A glutamate in a loop, just past a short helix, is the landmark of this site on YodD, an uncharacterized protein from Escherichia coli O6:H1. Around it lie other acidic residues, some hydrophobic side chains and an arginine. The binder is an antibody Fv.

Target sequence: MKTAKEYSDTAKREVSVDVDALLAAINEISESEVHRSQNDSEHVSVDGREYHTWRELADAFELDIHDFSVSEVNR

Starting design: VH: QVQLQESGPGLVKPSQTLSLTCSFSGFSSKISRRPPGWIRQPSGKGLEWLAHITYRGRGRYNPSLKSRLTISKDTSKNQVSLKITSVTAADTAVYFCARIVLPSPQIRSWGQGTLVTVSS VL: DIQMTQSTSSLSASVGDRVTITCRASQSIGDDLNWYQQKPGKAVKLLIYWATNLQSGVPSRFSGSGSGTDYTLTISSLQQEDFATYFCQQFLSYPLTFGQGTKLEIK

Folding the sequences together gives this model.
Amino acid sequence: MKTAKEYSDTAKREVSVDVDALLAAINEISESEVHRSQNDSEHVSVDGREYHTWRELADAFELDIHDFSVSEVNR
Amino acid sequence: QVQLQESGPGLVKPSQTLSLTCSFSGFSSKISRRPPGWIRQPSGKGLEWLAHITYRGRGRYNPSLKSRLTISKDTSKNQVSLKITSVTAADTAVYFCARIVLPSPQIRSWGQGTLVTVSS
Amino acid sequence: DIQMTQSTSSLSASVGDRVTITCRASQSIGDDLNWYQQKPGKAVKLLIYWATNLQSGVPSRFSGSGSGTDYTLTISSLQQEDFATYFCQQFLSYPLTFGQGTKLEIK
Repeated sequence: MKTAKEYSDTAKREVSVDVDALLAAINEISESEVHRSQNDSEHVSVDGREYHTWRELADAFELDIHDFSVSEVNR
Repeated sequence: QVQLQESGPGLVKPSQTLSLTCSFSGFSSKISRRPPGWIRQPSGKGLEWLAHITYRGRGRYNPSLKSRLTISKDTSKNQVSLKITSVTAADTAVYFCARIVLPSPQIRSWGQGTLVTVSS
Repeated sequence: DIQMTQSTSSLSASVGDRVTITCRASQSIGDDLNWYQQKPGKAVKLLIYWATNLQSGVPSRFSGSGSGTDYTLTISSLQQEDFATYFCQQFLSYPLTFGQGTKLEIK
């Protein structure tokens, strides 16, 4: 399970985001191909736009990263 | 290939709750999980986006009507419903179901629309 | 909120004419604009997406141009079935907003 630290406006603190769960949710709803860089797995692009944080990506899909946090918050 | 069909009450009295249902069918599980939405057009007026479903059934709403709107989905029936509380004559419109895509919220498919009249 | 303005509400033209319909945004929206066709009693149809891309199944006589704040839908040779209302939509920011529509009528 890949995790990443991101600030959550909902939690008003940094949370550990379950990146695999976030990407699975995005793949369930996106009609556009979600591209991950072969050289930089932290880079994601969709519709020709790059997202540099998992928070930015989640916001574009109207997801709350707090819903994908692990160990710090029950969901 | 995606089909959208609105169903509504036709006539609603002022102060009541207007309930609309959209039945959708198509080819992929992504369409079942994607947030269909609602757009309305009052007679002789412009179109107004109302709401759409986000992941796990949460809604995004037009802020001008947010306190009166509730959007929900029933995945077992491939249906999305919109409720508008405390209706007035200003809510008389043709109501359209629409497929709104992300992350760039374009409307890619529209239903035929259903007229709802708010009258005593 | 981003306001979308179609200054012409109604336009008369003949079959075979070249027709242009314009749409203006109250602020820059880049390419985040679609064009739609509306006929009474029928589902609204997507014509142009991302300002310039022709939707599959739409005749090639339709085209879109513009960027920033000023956009144009062009019908190069008007056909009988093209009499309809045309409107634009921005998708840069919420709330999603639409032009008021331009009704295209036959002379």

All structures and outcomes described here are model predictions, and none comes from an experiment. H: and L: mark the binder's heavy and light chains, each numbered sequentially; residues without a prefix are the target's.

At the start, the landmark glutamate, E62, forms a salt bridge with H:R60 and hydrogen bonds with H:H52 and L:Y94. CDR-H1 follows E28 to E31, CDR-H3 covers F61, and the light chain meets R49. Each variant is built on the running best and compared with it.

Variant 1 is H:R33Y + H:Y55S + H:L102W. H:R33 pairs with E28, H:Y55 rests on A25, L63 and F68, and H:L102 lies against F61 and E62. The calculation disfavors the set. The new tyrosine reaches E28 and I29 and the tryptophan keeps the leucine's partners, but serine only grazes the target. Lost aromatic packing at H:55 is a plausible cost.

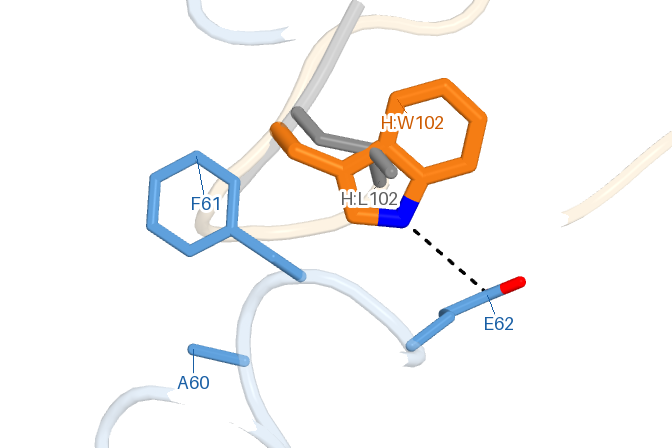
H:L102W beside A60, F61 and E62, with the old side chain gray, the new one orange and target residues blue. Dashes in these pictures mark polar contacts in a single prediction; the description keeps to bonds found in a majority of the models.

Variant 2, H:R33N + H:R34Y, replaces the arginines that bridge to E28 and E31. The pair is predicted to be tolerated, without displacing the starting design. Both new residues touch I29, and H:Y34 hydrogen-bonds to the backbone of F61 and E62, perhaps making up for the missing charge pairs.

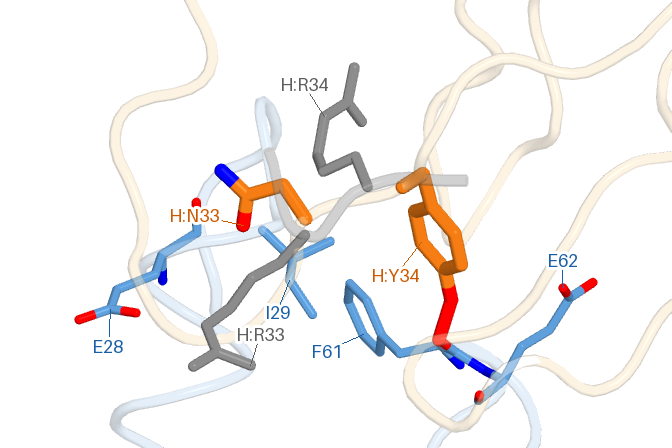
H:R34Y and H:R33N near E28, I29, F61 and E62, with the old binder superimposed on the new pose.

In variant 3, H:R34S + H:R60V + L:D32N, the original residues form salt bridges with E31, E62 and R49, respectively. The calculation shows no clear preference. The replacements make little or no contact, so these bridges may be worth little, as is common for charge pairs exposed to water.

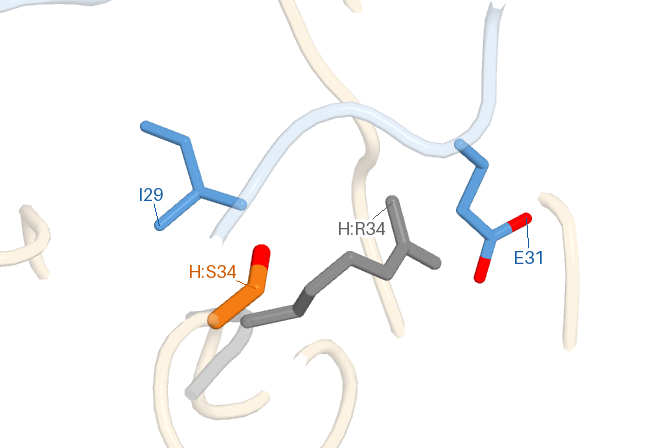
H:R34S with I29 and E31.

Variant 4, H:R33A + H:R34I, returns to the arginines facing E28, I29 and E31. It is predicted to impair binding. The model cannot place this binder reliably, so no contact-based explanation is possible.

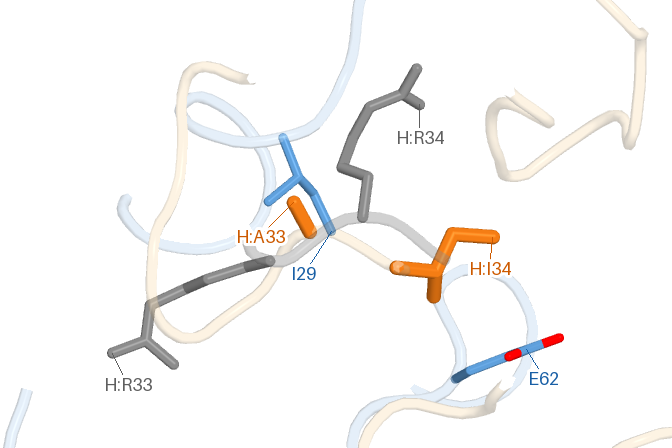
H:R34I and H:R33A near I29 and E62, with the old binder overlaid on the new pose.

Variant 5 combines H:R33A + H:T54R + H:V101E. H:R33 bridges to E28, H:T54 sits against E62, and H:V101 skims E31. The calculation slightly favors it, and it becomes the running best. Alanine gives up the bridge, H:R54 stays against E62, and H:E101 hardly reaches E31. Added packing of H:Y55 on E28 and H:R99 on E31 may explain the small gain.

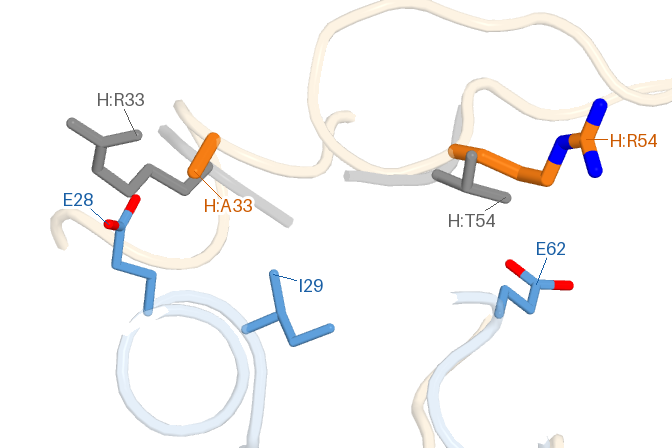
H:R33A and H:T54R with E28, I29 and E62.

Variant 6 is H:K30P + H:R34I + H:Q106R. H:K30 hydrogen-bonds to the backbone of N27 and S30, H:R34 now pairs with E62, and H:Q106 brushes D47. The predicted effect is neutral. Proline and isoleucine largely leave the target, while new salt bridges from H:R106 to D47 and H:R56 to D67 may compensate.

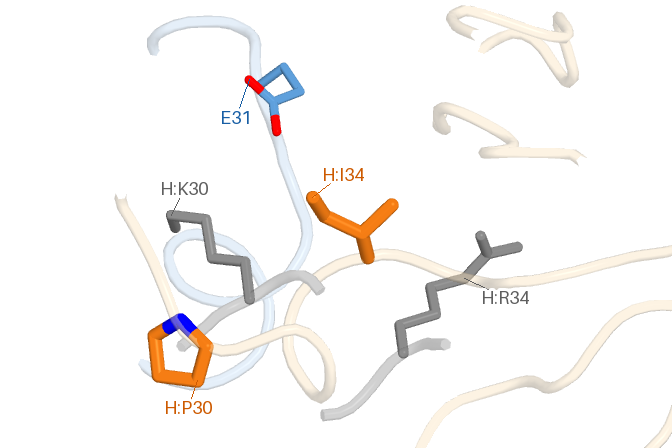
H:K30P and H:R34I near E31, with the old binder fitted onto the new pose.

Variant 7, H:K30S + L:Y94L, changes that same lysine and the tyrosine that hydrogen-bonds to E62. Together they are predicted to destabilize the complex. H:S30 finds I29 and E31, but leucine has no hydroxyl to offer E62, and the H:R60 bridge also disappears. Poorer coordination of E62 is a likely cause.

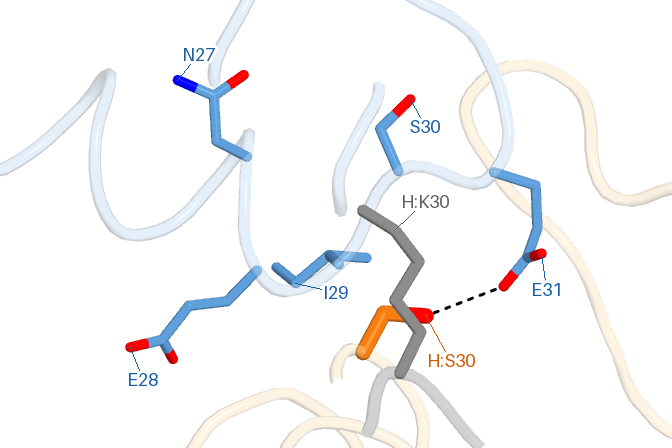
H:K30S beside the target stretch N27 to E31.

With H:R60V + H:E101I, variant 8 replaces a salt-bridge partner of E62 and a glutamate at the edge of E31. The calculation rates it level with the running best. Valine loses touch with the target, while isoleucine packs against E31. New links, including H:R56 to E28 and H:R108 to D47, may balance the loss.

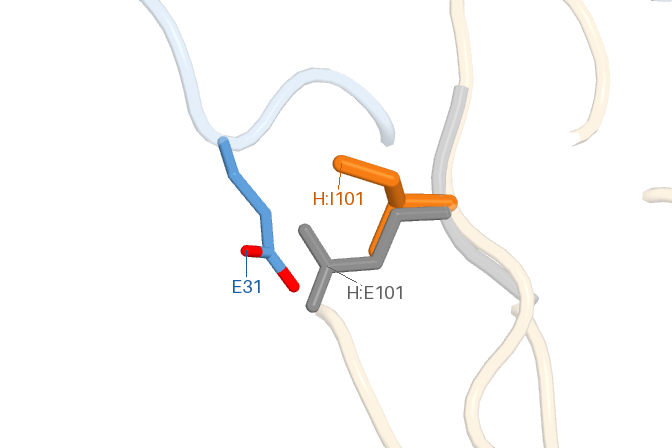
H:E101I next to E31.

Variant 9 is H:K30P + H:R34I + L:Y94L. The lysine holds the backbone of N27 and S30, and the arginine and tyrosine engage E62. This combination is predicted to be damaging. H:I34 settles on I29, but proline and leucine make only glancing contact. Since the same CDR-H1 mutations are tolerated in variant 6, suspicion falls on L:Y94L, although that variant also carries H:Q106R.

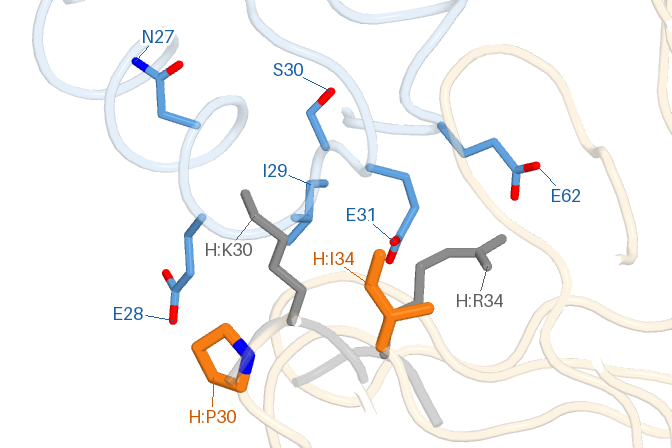
H:K30P and H:R34I with N27 to E31 and E62.

Variant 10 makes H:K30H + H:Y55I + L:W50Y. Besides the backbone-binding lysine, it alters H:Y55, now spread over A25, E28, I29 and L63, and L:W50, which covers D47 and R49. Binding is predicted to be impaired. Histidine retains only E28, isoleucine gives up A25 and E28, and tyrosine misses R49. Reduced aromatic coverage may matter, as may the loss of the L:Y94 hydrogen bond to E62.

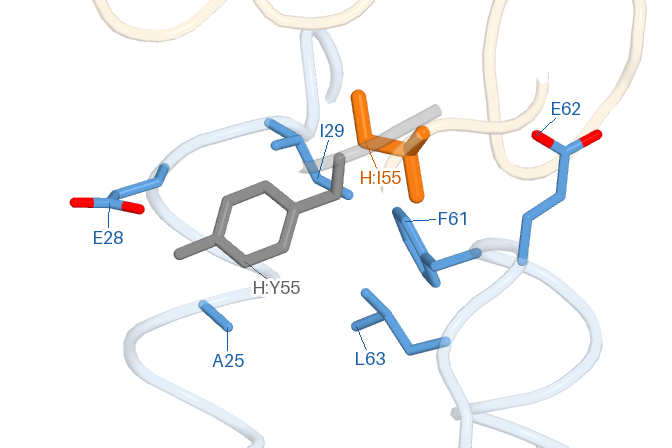
H:Y55I among A25, E28, I29, F61, E62 and L63.

In variant 11, H:R54N + H:Q106A + L:D32Q, the old residues lean on E62, skim D47 and pair with R49, respectively. It is disfavored by the calculation. None of the replacements makes firm contact, and H:H52 loses its hydrogen bond to E62. A neutral residue at L:32 is tolerated in variant 3, so disruption around E62 seems the likelier cause.

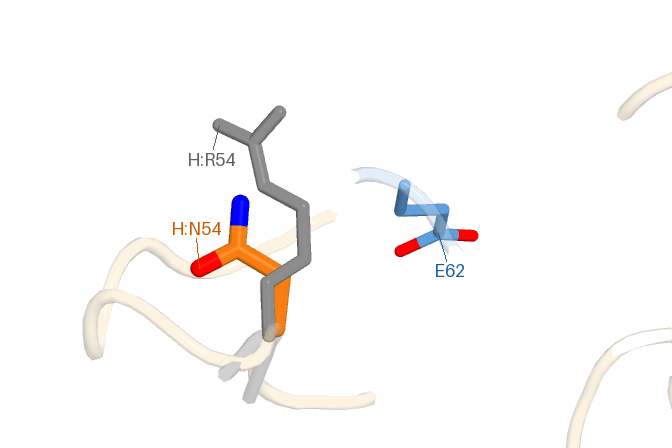
H:R54N beside E62.

Variant 12, H:K30S + H:R56K, exchanges the lysine on the N27 and S30 backbone and an arginine with no lasting contact. The prediction is essentially unchanged. H:S30 again meets I29 and hydrogen-bonds to E31, while H:K56 stays free. Serine thus appears adequate here, which further implicates L:Y94L in variant 7.

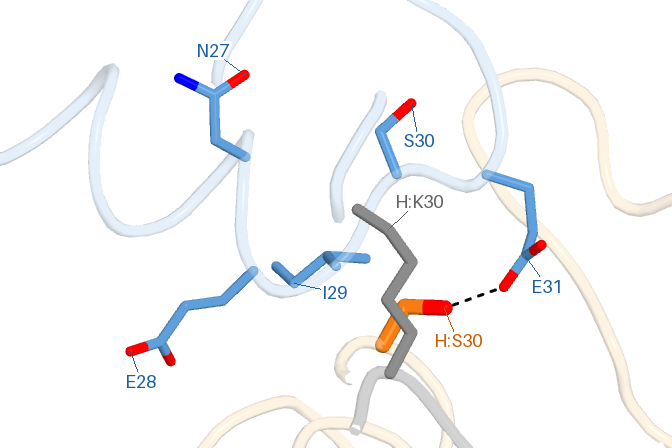
H:K30S with N27, E28, I29, S30 and E31.

Variant 13 is H:R34I + H:P35T + H:R60S. Both arginines bridge to E62, and the proline has no regular partner. The mutations are predicted to destabilize the complex. The new side chains at most graze the target, so E62 may be left short of positive charge. Variant 3 tolerates replacing both arginines, but in a design where H:R34 faces E31.

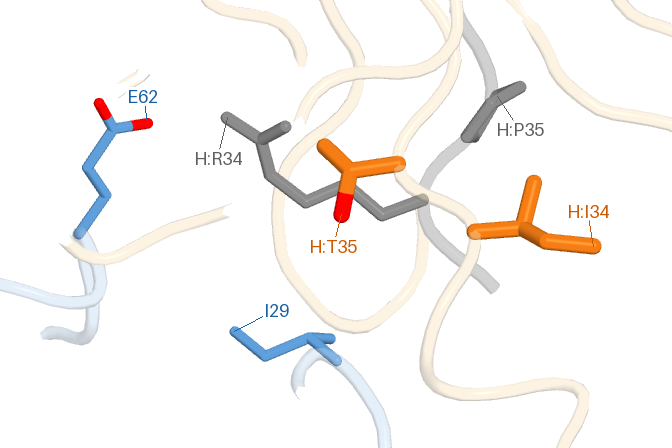
H:R34I and H:P35T near I29 and E62.

Variant 14, H:S29Q + H:P105R + H:Q106R, alters residues that stand clear of the target, apart from a faint touch of H:Q106 on D47. It is predicted to improve binding and becomes the running best. H:R105 hydrogen-bonds to the backbone of A60, while H:Q29 and H:R106 make marginal contacts. Arginine plausibly suits this helix end and its acidic surroundings, though no mutation is tested alone.

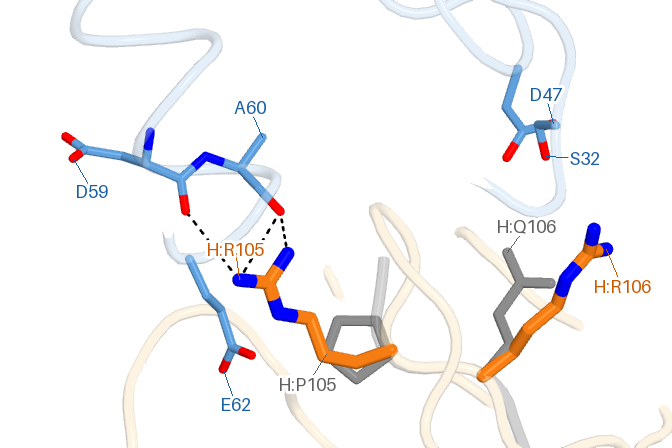
H:P105R and H:Q106R with S32, D47, D59, A60 and E62.

Variant 15, H:R54Y + H:R105V, replaces an arginine now just brushing E62 and the one bonded to A60. The calculation strongly disfavors it. Tyrosine remains marginal, valine makes no stable contact, and H:R34 loses its bridge to E62. Removing the backbone bond along with positive charge probably contributes, but the cost cannot be divided between the mutations.

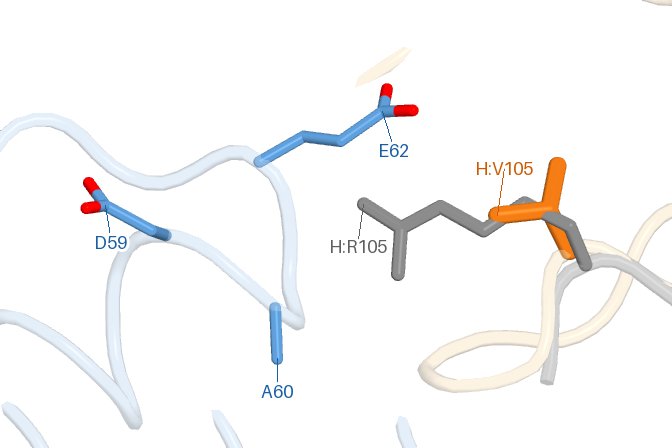
H:R105V near D59, A60 and E62.

In variant 16, H:K30P + H:R34I + H:R108D, the lysine binds the N27 and S30 backbone, H:R34 pairs with E62, and H:R108 lightly touches E31. The set is predicted to be damaging. None of the new residues holds on to the target. Losing basic side chains while adding an acid is probably a poor match for this negative surface.

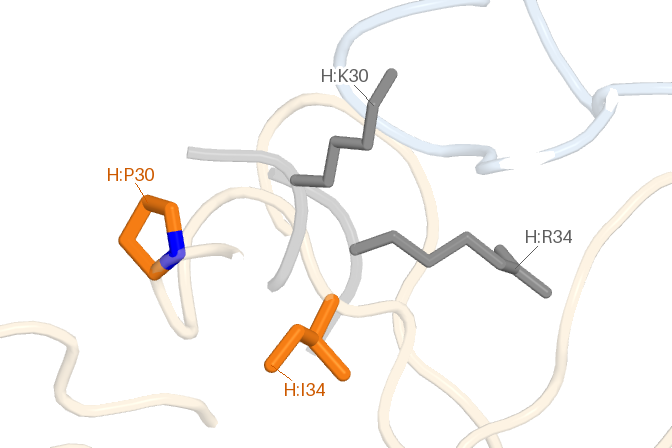
H:K30P and H:R34I, with the old binder overlaid on the new pose and no target residue near enough to draw.

Variant 17 is H:R34I + H:P36A + L:N53R. Of the old residues, only H:R34 engages the target, at E62. These mutations are predicted to be tolerated, and the running best stands. H:I34 and H:A36 lack partners, while L:R53 hydrogen-bonds to the D47 backbone but sits near the like-charged R49. Its new bond may be offset by that repulsion and by lost H:R34 and H:K30 contacts.

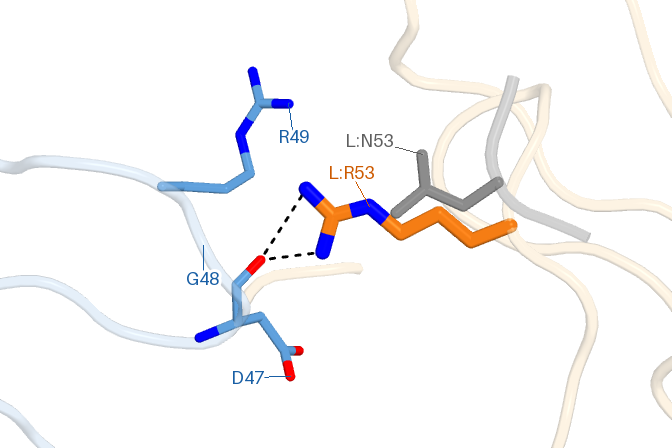
L:N53R beside D47, G48 and R49.

Variant 18 combines H:R34S + H:E101I + H:R105G. H:R34 bridges to E62, H:E101 lies against the similarly charged E31, and H:R105 binds the A60 backbone. It is predicted to impair binding. Isoleucine relieves the repulsion and salt bridges form elsewhere, but serine only skims I29 and glycine loses A60. As in variant 15, the loss of H:R105 is a reasonable suspect.

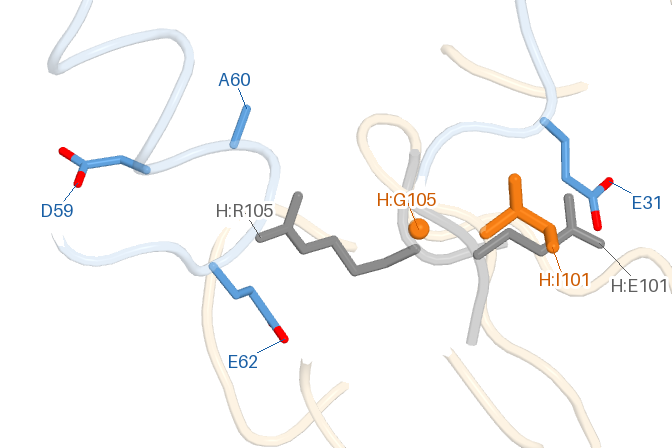
H:E101I and H:R105G with E31, D59, A60 and E62.

Variant 19, H:I31L + L:N53R, changes residues with no persistent target contact. It is predicted to be advantageous and becomes the running best. H:L31 stays off the target, while L:R53 both hydrogen-bonds to the backbone of D47 and pairs with its carboxylate. That salt bridge, absent in variant 17, is the likely benefit, although an indirect effect of the leucine remains possible.

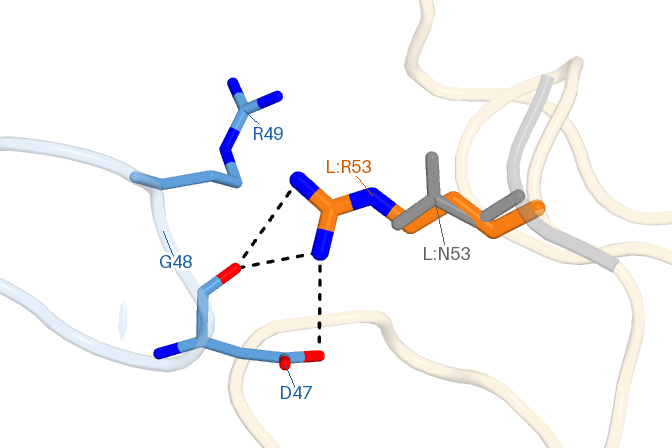
L:N53R with D47, G48 and R49.

The best design overall is variant 19, which carries H:S29Q + H:I31L + H:R33A + H:T54R + H:V101E + H:P105R + H:Q106R + L:N53R. The calculation strongly favors it over the start, with moderate confidence in the modelled interface.

Final design: VH: QVQLQESGPGLVKPSQTLSLTCSFSGFSQKLSARPPGWIRQPSGKGLEWLAHIRYRGRGRYNPSLKSRLTISKDTSKNQVSLKITSVTAADTAVYFCARIELPSRRIRSWGQGTLVTVSS VL: DIQMTQSTSSLSASVGDRVTITCRASQSIGDDLNWYQQKPGKAVKLLIYWATRLQSGVPSRFSGSGSGTDYTLTISSLQQEDFATYFCQQFLSYPLTFGQGTKLEIK

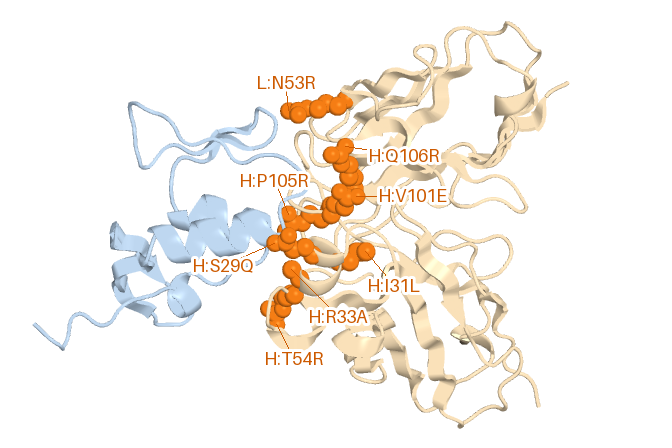
The whole final complex, with the target pale blue, the binder pale orange and side chains that differ from the start as orange spheres.

The predictions favor a binder that surrounds E62 with hydrogen-bond donors and positive charge: H:H52, L:Y94 and arginines at H:34, H:54 and H:60. They also favor designs with arginine at H:105, reaching the A60 backbone, and at L:53 when it can pair with D47. Nonpolar packing completes the interface, with H:L102 and H:P103 over F61, an aromatic ring at H:55 across A25, I29 and L63, and L:W50 against D47 and R49. Acidic side chains fit opposite R49, where L:D31 and L:D32 sit.

Some salt bridges appear dispensable: H:R33 is gone, and H:R34 or H:R60 can be replaced in certain combinations. The predictions argue against leucine at L:94, small or nonaromatic residues at H:55, replacing H:R54 or H:R105, and stripping several positive charges while adding a negative one. Because every variant combines mutations, these preferences for single positions remain inferences.